Designing a minibinder against a bacterial EVE domain protein

How can a helical binder grip a surface made mostly of loops, where acidic and basic side chains lie among aromatic rings and exposed backbone? This site on a bacterial EVE domain-containing protein poses that problem, since polar groups that lose their water on binding need new partners.

Target sequence: MNYWLMKSEPQTYSISDLDRDRTTIWDGVRNYQARNYLRQMQVGDLAFFYHSNATPPGIVGLMRVVTPEVIDPTQFDSSSPYYDPKSDSHSPRWYTVKVEFVKVFPRFISLPTLKQKFSPEELGVVKQGNRLSVMPVTEAIAQRILALAQ

Starting minibinder, 65 residues: MELRSLSEDEREREEELDYYEFELRRYLWELEKIKENPKNYSKEEIENFFRRFKSFLKAYREFLQ

All structures and outcomes here come from a computational model and, however plausible, remain untested by experiment. Each trial mutates the binder and is compared with the template, the best design so far.

Trial 1. What does D18E/F22Y do in the binder's first helix?

Prediction: The calculation strongly disfavors it, and the template stays. In the template, binder Asp18 hydrogen-bonds to target Tyr32 and forms salt bridges with Lys86 and Arg93, while binder Phe22 rests against target Arg30, Asp84 and Trp94. The mutant cannot be placed reliably on the target, so its contacts offer no explanation.

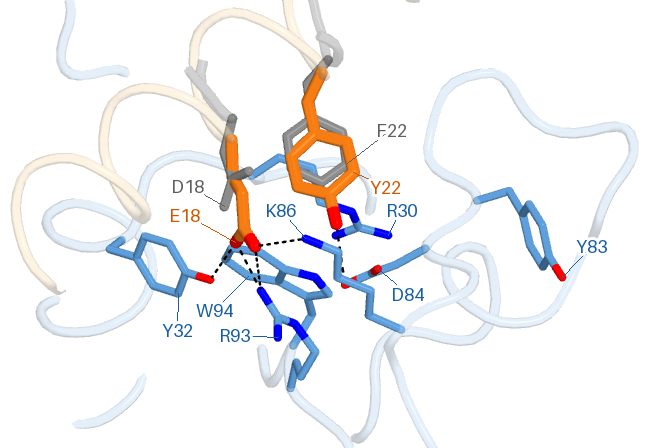
D18E/F22Y near target Tyr32, Asp84, Arg93 and Trp94, with old side chains gray, new ones orange and target residues blue. Throughout, dashed lines are the polar contacts of just the one model drawn; a bond that most other predictions lack is treated as absent in the text.

Trial 2. What if Y19D/Y20F replaces two neighboring tyrosines?

Prediction: The design is predicted to bind more tightly and becomes the template. Binder Tyr19 lies against target Arg131, whereas Asp19 hydrogen-bonds to target Asn31 and the Tyr32 backbone. Binder position 20 loses a marginal contact with Arg131, whose salt bridge shifts from binder Glu16 to Glu23. The new hydrogen bonds may contribute, though neither mutation is tested alone.

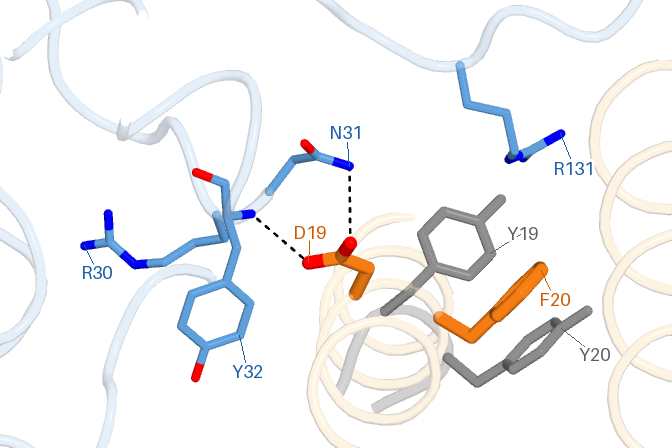
Y19D/Y20F with target Asn31, Tyr32 and Arg131.

Trial 3. How does D18E/R25Q fare?

Prediction: It scores above the template, and both mutations carry forward. In the template, binder Asp18 pairs with target Arg93; the longer Glu18 also reaches Lys86 and still holds Tyr32. Binder Gln25 keeps the arginine's hydrogen bond to the target's Tyr83 backbone and adds one to the Pro81 backbone. Elsewhere, binder Phe20 meets target Arg131, and binder Arg52 pairs with target Glu9. Evidently D18E, also present in trial 1, is tolerated in this setting.

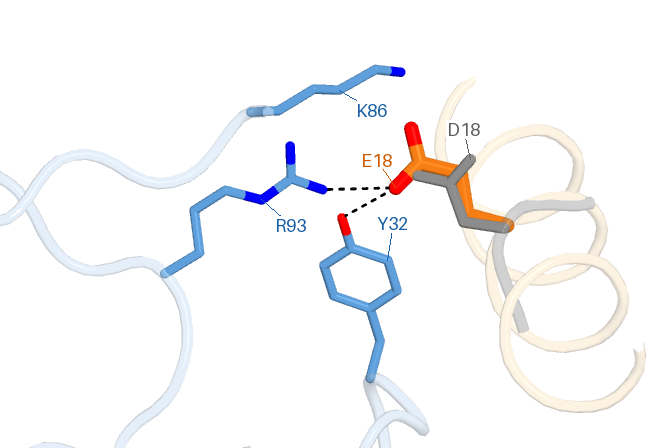
D18E with target Tyr32, Lys86 and Arg93.

Trial 4. What follows from D19N/F22H?

Prediction: The predicted effect is about neutral, and the template stays. Binder Asn19 still bonds to the target's Tyr32 backbone but trades a hydrogen bond with Asn31 for one with Gln33. Binder His22 touches the same residues as phenylalanine, while binder Glu18 loses its salt bridge to target Lys86. The mutations may each matter little, or may offset one another.

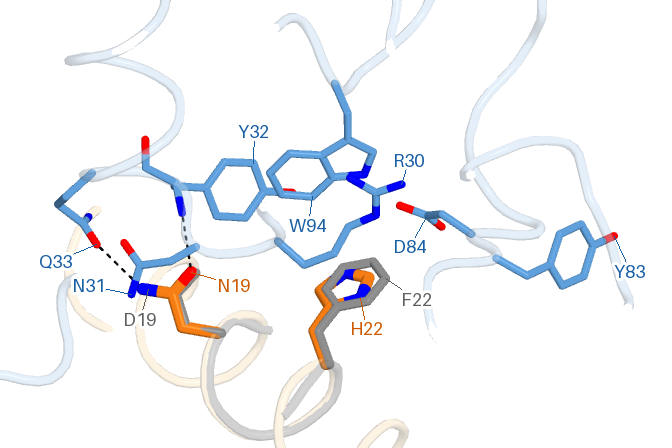
D19N/F22H with target Asn31, Tyr32, Gln33 and Trp94.

Trial 5. What about F22H/E45D, with a mutation in each helix?

Prediction: It is predicted to bind more weakly and is dropped. Binder His22 again keeps the ring's partners, and neither acid at position 45 steadily touches the target. Binder Asn48 loses its hydrogen bond to target Asn53, but contacts at the mutated positions do not explain the decline.

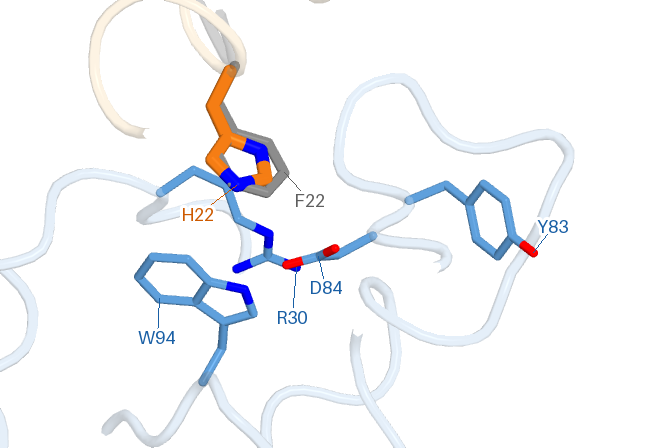
F22H with target Arg30, Asp84 and Trp94.

Trial 6. What happens when F22Y/E23D adds a hydroxyl and shortens an acid?

Prediction: The pair scores below the template. Binder Tyr22 retains the ring's packing, also touches target Tyr32, and hydrogen-bonds to Asp84 and Arg93. Binder Asp23 keeps the salt bridge to target Arg131. The contacts alone do not account for the result; perhaps the new bonds fail to repay the cost of burying a hydroxyl.

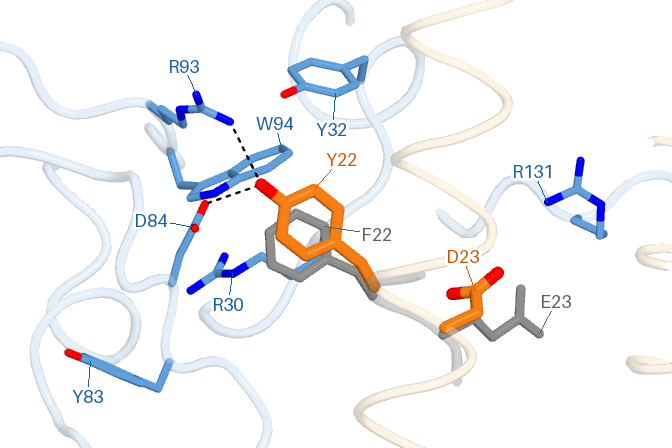
F22Y/E23D with target Asp84, Arg93, Trp94 and Arg131.

Trial 7. Does exchanging two acids through D19S/E23Y matter?

Prediction: The predicted effect is strongly negative. Binder Ser19 gives up the hydrogen bonds to target Asn31 and the Tyr32 backbone, and binder Tyr23 gives up the salt bridge to target Arg131. Both bond to the target's Arg30 backbone instead, apparently a poor exchange. Binder Arg52 also loses its hydrogen bond to target Asn53.

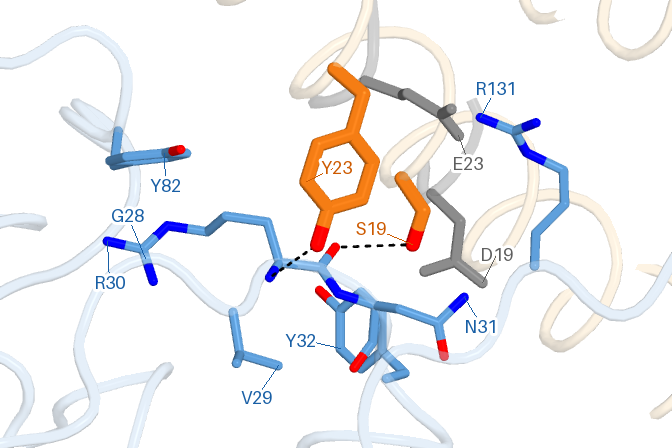
D19S/E23Y with target Arg30, Asn31, Tyr32 and Arg131.

Trial 8. What is the effect of E18P/E30V?

Prediction: The mutant is predicted to bind far worse. Binder Val30 removes an acid that sits close to target Glu9, but the binder adopts a different pose, with Val30 against target Pro106. Binder Pro18 keeps none of the glutamate's contacts. Proline lacks both the charge and the backbone NH that supports a helix, which could explain the shift.

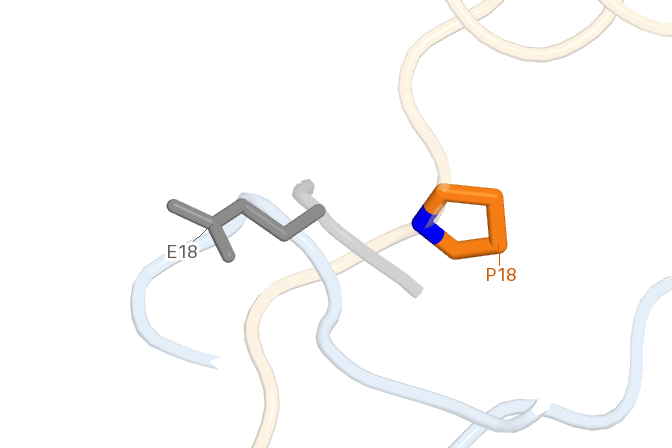
E18P, with the old binder laid onto the new pose.

Trial 9. How does E15A/A59E compare?

Prediction: It scores far below the template. Binder Ala15 still touches target Tyr32, and binder Glu59 turns a glancing contact with target Arg131 into a salt bridge. These contacts leave the large drop unexplained, and show that an added salt bridge does not guarantee a better prediction.

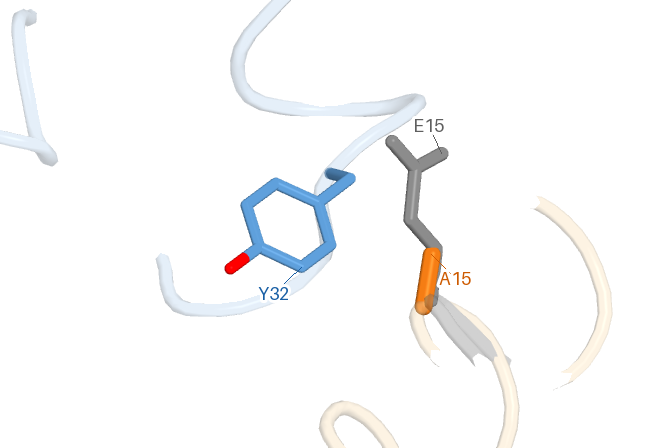
E15A with target Tyr32.

Trial 10. What if R26I/W29V puts branched hydrophobic residues in the first helix?

Prediction: The calculation disfavors the pair. Binder Ile26 lies against target Pro81 and Tyr82 but cannot keep the arginine's salt bridge to Glu9. Binder Val29 meets target Pro81 with a much smaller side chain than tryptophan, and binder Gln25 loses its bond to the target's Tyr83 backbone. Lost charge pairing and reduced packing are both plausible causes.

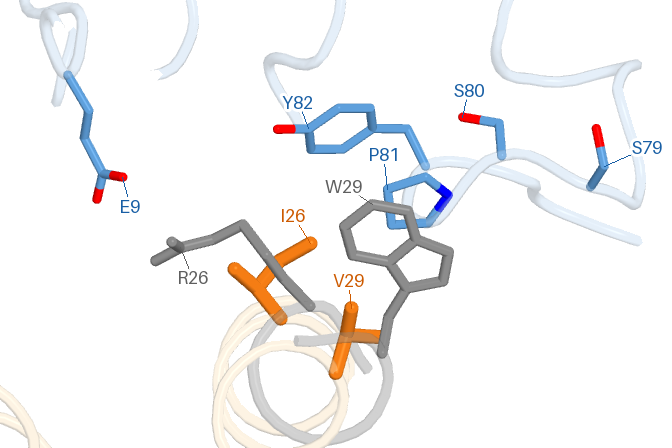
R26I/W29V with target Glu9, Pro81 and Tyr82.

Trial 11. Where does F22H/E23I land?

Prediction: It is predicted to bind worse. Binder His22 preserves the ring's contacts, but Ile23 only grazes target Arg131, where glutamate forms a salt bridge. Binder Glu18 also loses its pairing with target Lys86, and binder Asp19 its bond to the target's Tyr32 backbone. Together with trial 7, this suggests that an acid suits binder position 23.

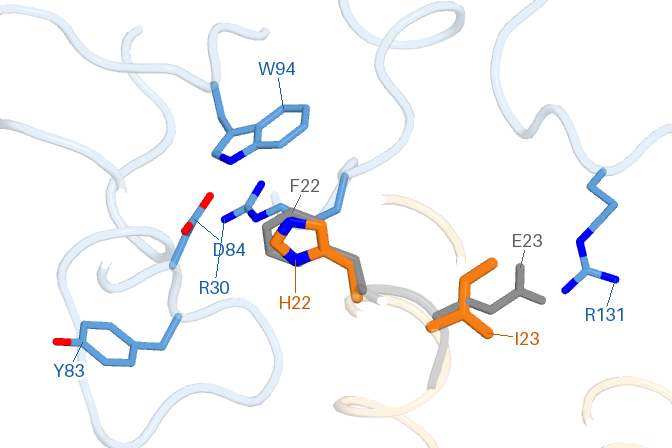
F22H/E23I with target Arg30, Trp94 and Arg131.

Trial 12. What comes of E18F/Q25R?

Prediction: The predicted effect is large and negative. The mutations remove the binder acid that pairs with target Lys86 and Arg93, and the amide that bonds to the target backbone at Pro81 and Tyr83. The model finds no dependable arrangement of the complex, so any replacement contacts are unknown.

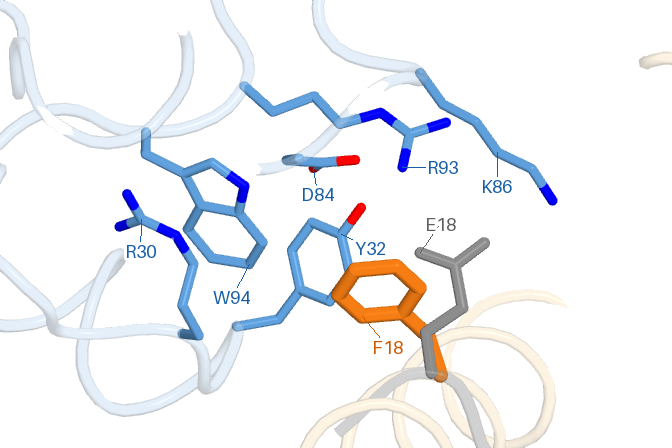
E18F with target Tyr32, Lys86, Arg93 and Trp94.

Trial 13. What if R26Q/R52Q turns two arginines into glutamines?

Prediction: The design scores below the template. Both binder arginines form salt bridges with target Glu9, and neither glutamine can. Binder Gln26 stays against target Tyr82, while Gln52 only brushes target Asn53, which also loses its hydrogen bond to binder Asn48. Positive charge facing target Glu9 therefore seems useful.

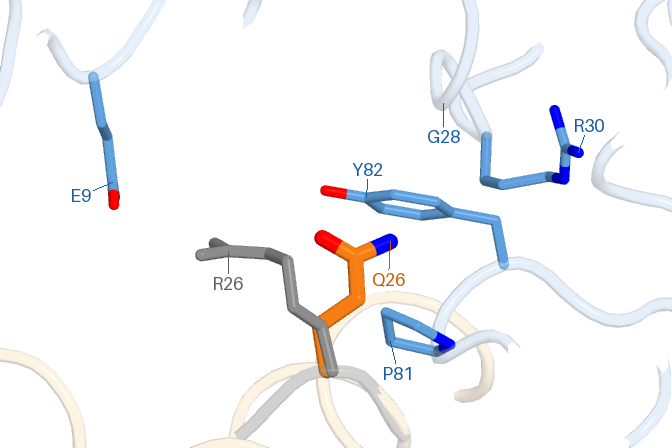
R26Q with target Glu9, Pro81 and Tyr82.

Trial 14. How does D19N/F56M fare?

Prediction: The calculation favors it, and it becomes the template. Binder Asn19 loses the hydrogen bond to target Asn31 but stays against it and still bonds to the Tyr32 backbone. In the second helix, flexible Met56 settles against target Arg131, which phenylalanine hardly reaches. Since D19N also appears in the neutral trial 4, methionine may supply the gain, but neither trial isolates it.

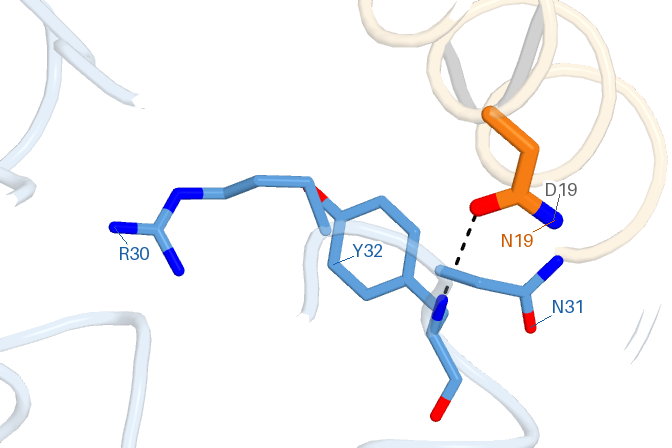
D19N with target Arg30, Asn31 and Tyr32.

Trial 15. What does E23R/R52A do?

Prediction: It is predicted to bind far more weakly and is dropped. Binder Arg23 faces target Arg131 with a like charge in place of a salt bridge, and binder Phe20 and Met56 lose their packing there. Binder Ala52 keeps none of the arginine's contacts with target Glu9 and Asn53. Both mutations probably spoil the match of charges.

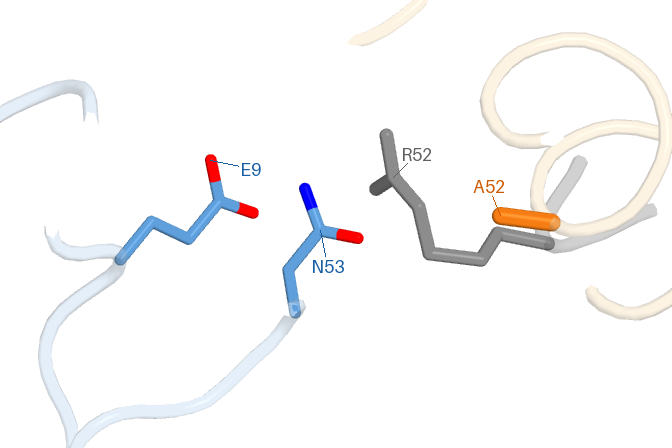
R52A with target Glu9 and Asn53.

Trial 16. What happens when E18F/R26M makes two charged positions hydrophobic?

Prediction: The predicted effect is negative. Binder Phe18 lies against target Tyr32 and Trp94, and binder Met26 against target Pro81 and Tyr82, but their salt bridges to Lys86, Arg93 and Glu9 are gone. Binder Phe22 also leaves target Asp84 and Trp94 for Tyr82. The new packing apparently cannot make up for these losses.

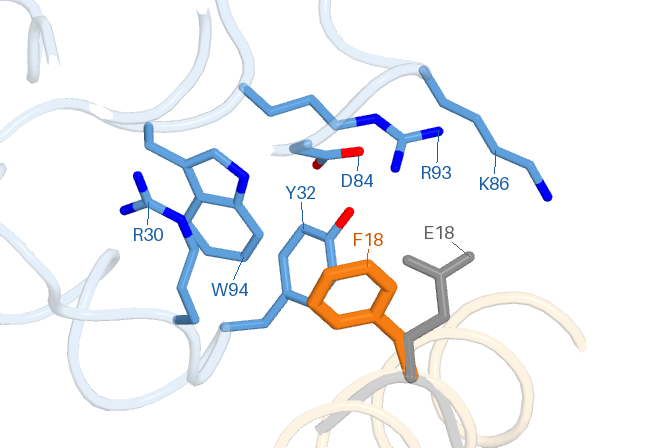
E18F with target Tyr32, Asp84, Lys86, Arg93 and Trp94.

The best design overall comes from trial 14. It carries D18E/Y19N/Y20F/R25Q/F56M and is predicted to bind far better than the starting design, with a confidently modelled interface.

Final sequence: MELRSLSEDEREREEELENFEFELQRYLWELEKIKENPKNYSKEEIENFFRRFKSMLKAYREFLQ

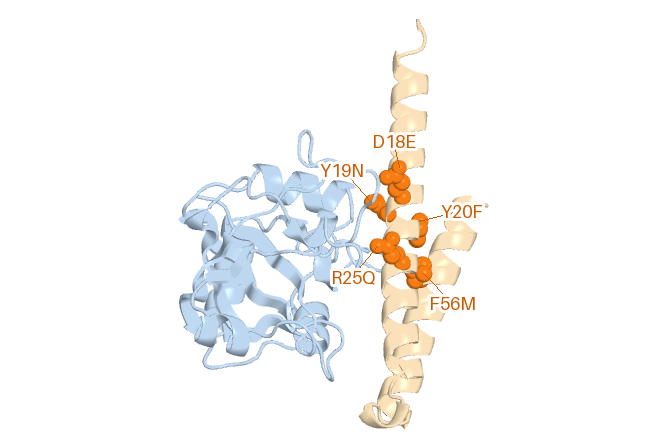
The whole final complex, with the target pale blue, the binder pale orange and side chains that differ from the start as orange spheres.

What does this target want from a binder? Because the mutations come in pairs, preferences at single positions are inferences. The predictions favor an interface carried mainly by the binder's first helix. They favor glutamate at 18 for target Tyr32, Lys86 and Arg93, and phenylalanine at 22 against target Arg30, Asp84 and Trp94. Exposed target backbone is met by asparagine or aspartate at binder position 19 and glutamine at 25. Binder Glu15 and Trp29, resting on target Tyr32 and Pro81 respectively, appear worth keeping.

The two helices share two further charged sites. Around target Arg131, the predictions favor binder Glu23 for its charge, with Phe20, Met56 and Ala59 packed alongside. Opposite target Glu9, they favor binder Arg26 and Arg52, the latter joining binder Asn48 in holding target Asn53.

The predictions disfavor designs with proline or phenylalanine at binder position 18, without the acid at 23, or without the arginines at 26 and 52, and no design with a more polar ring at 22 comes out ahead. On this surface, they favor added packing when the existing charge pairs stay in place.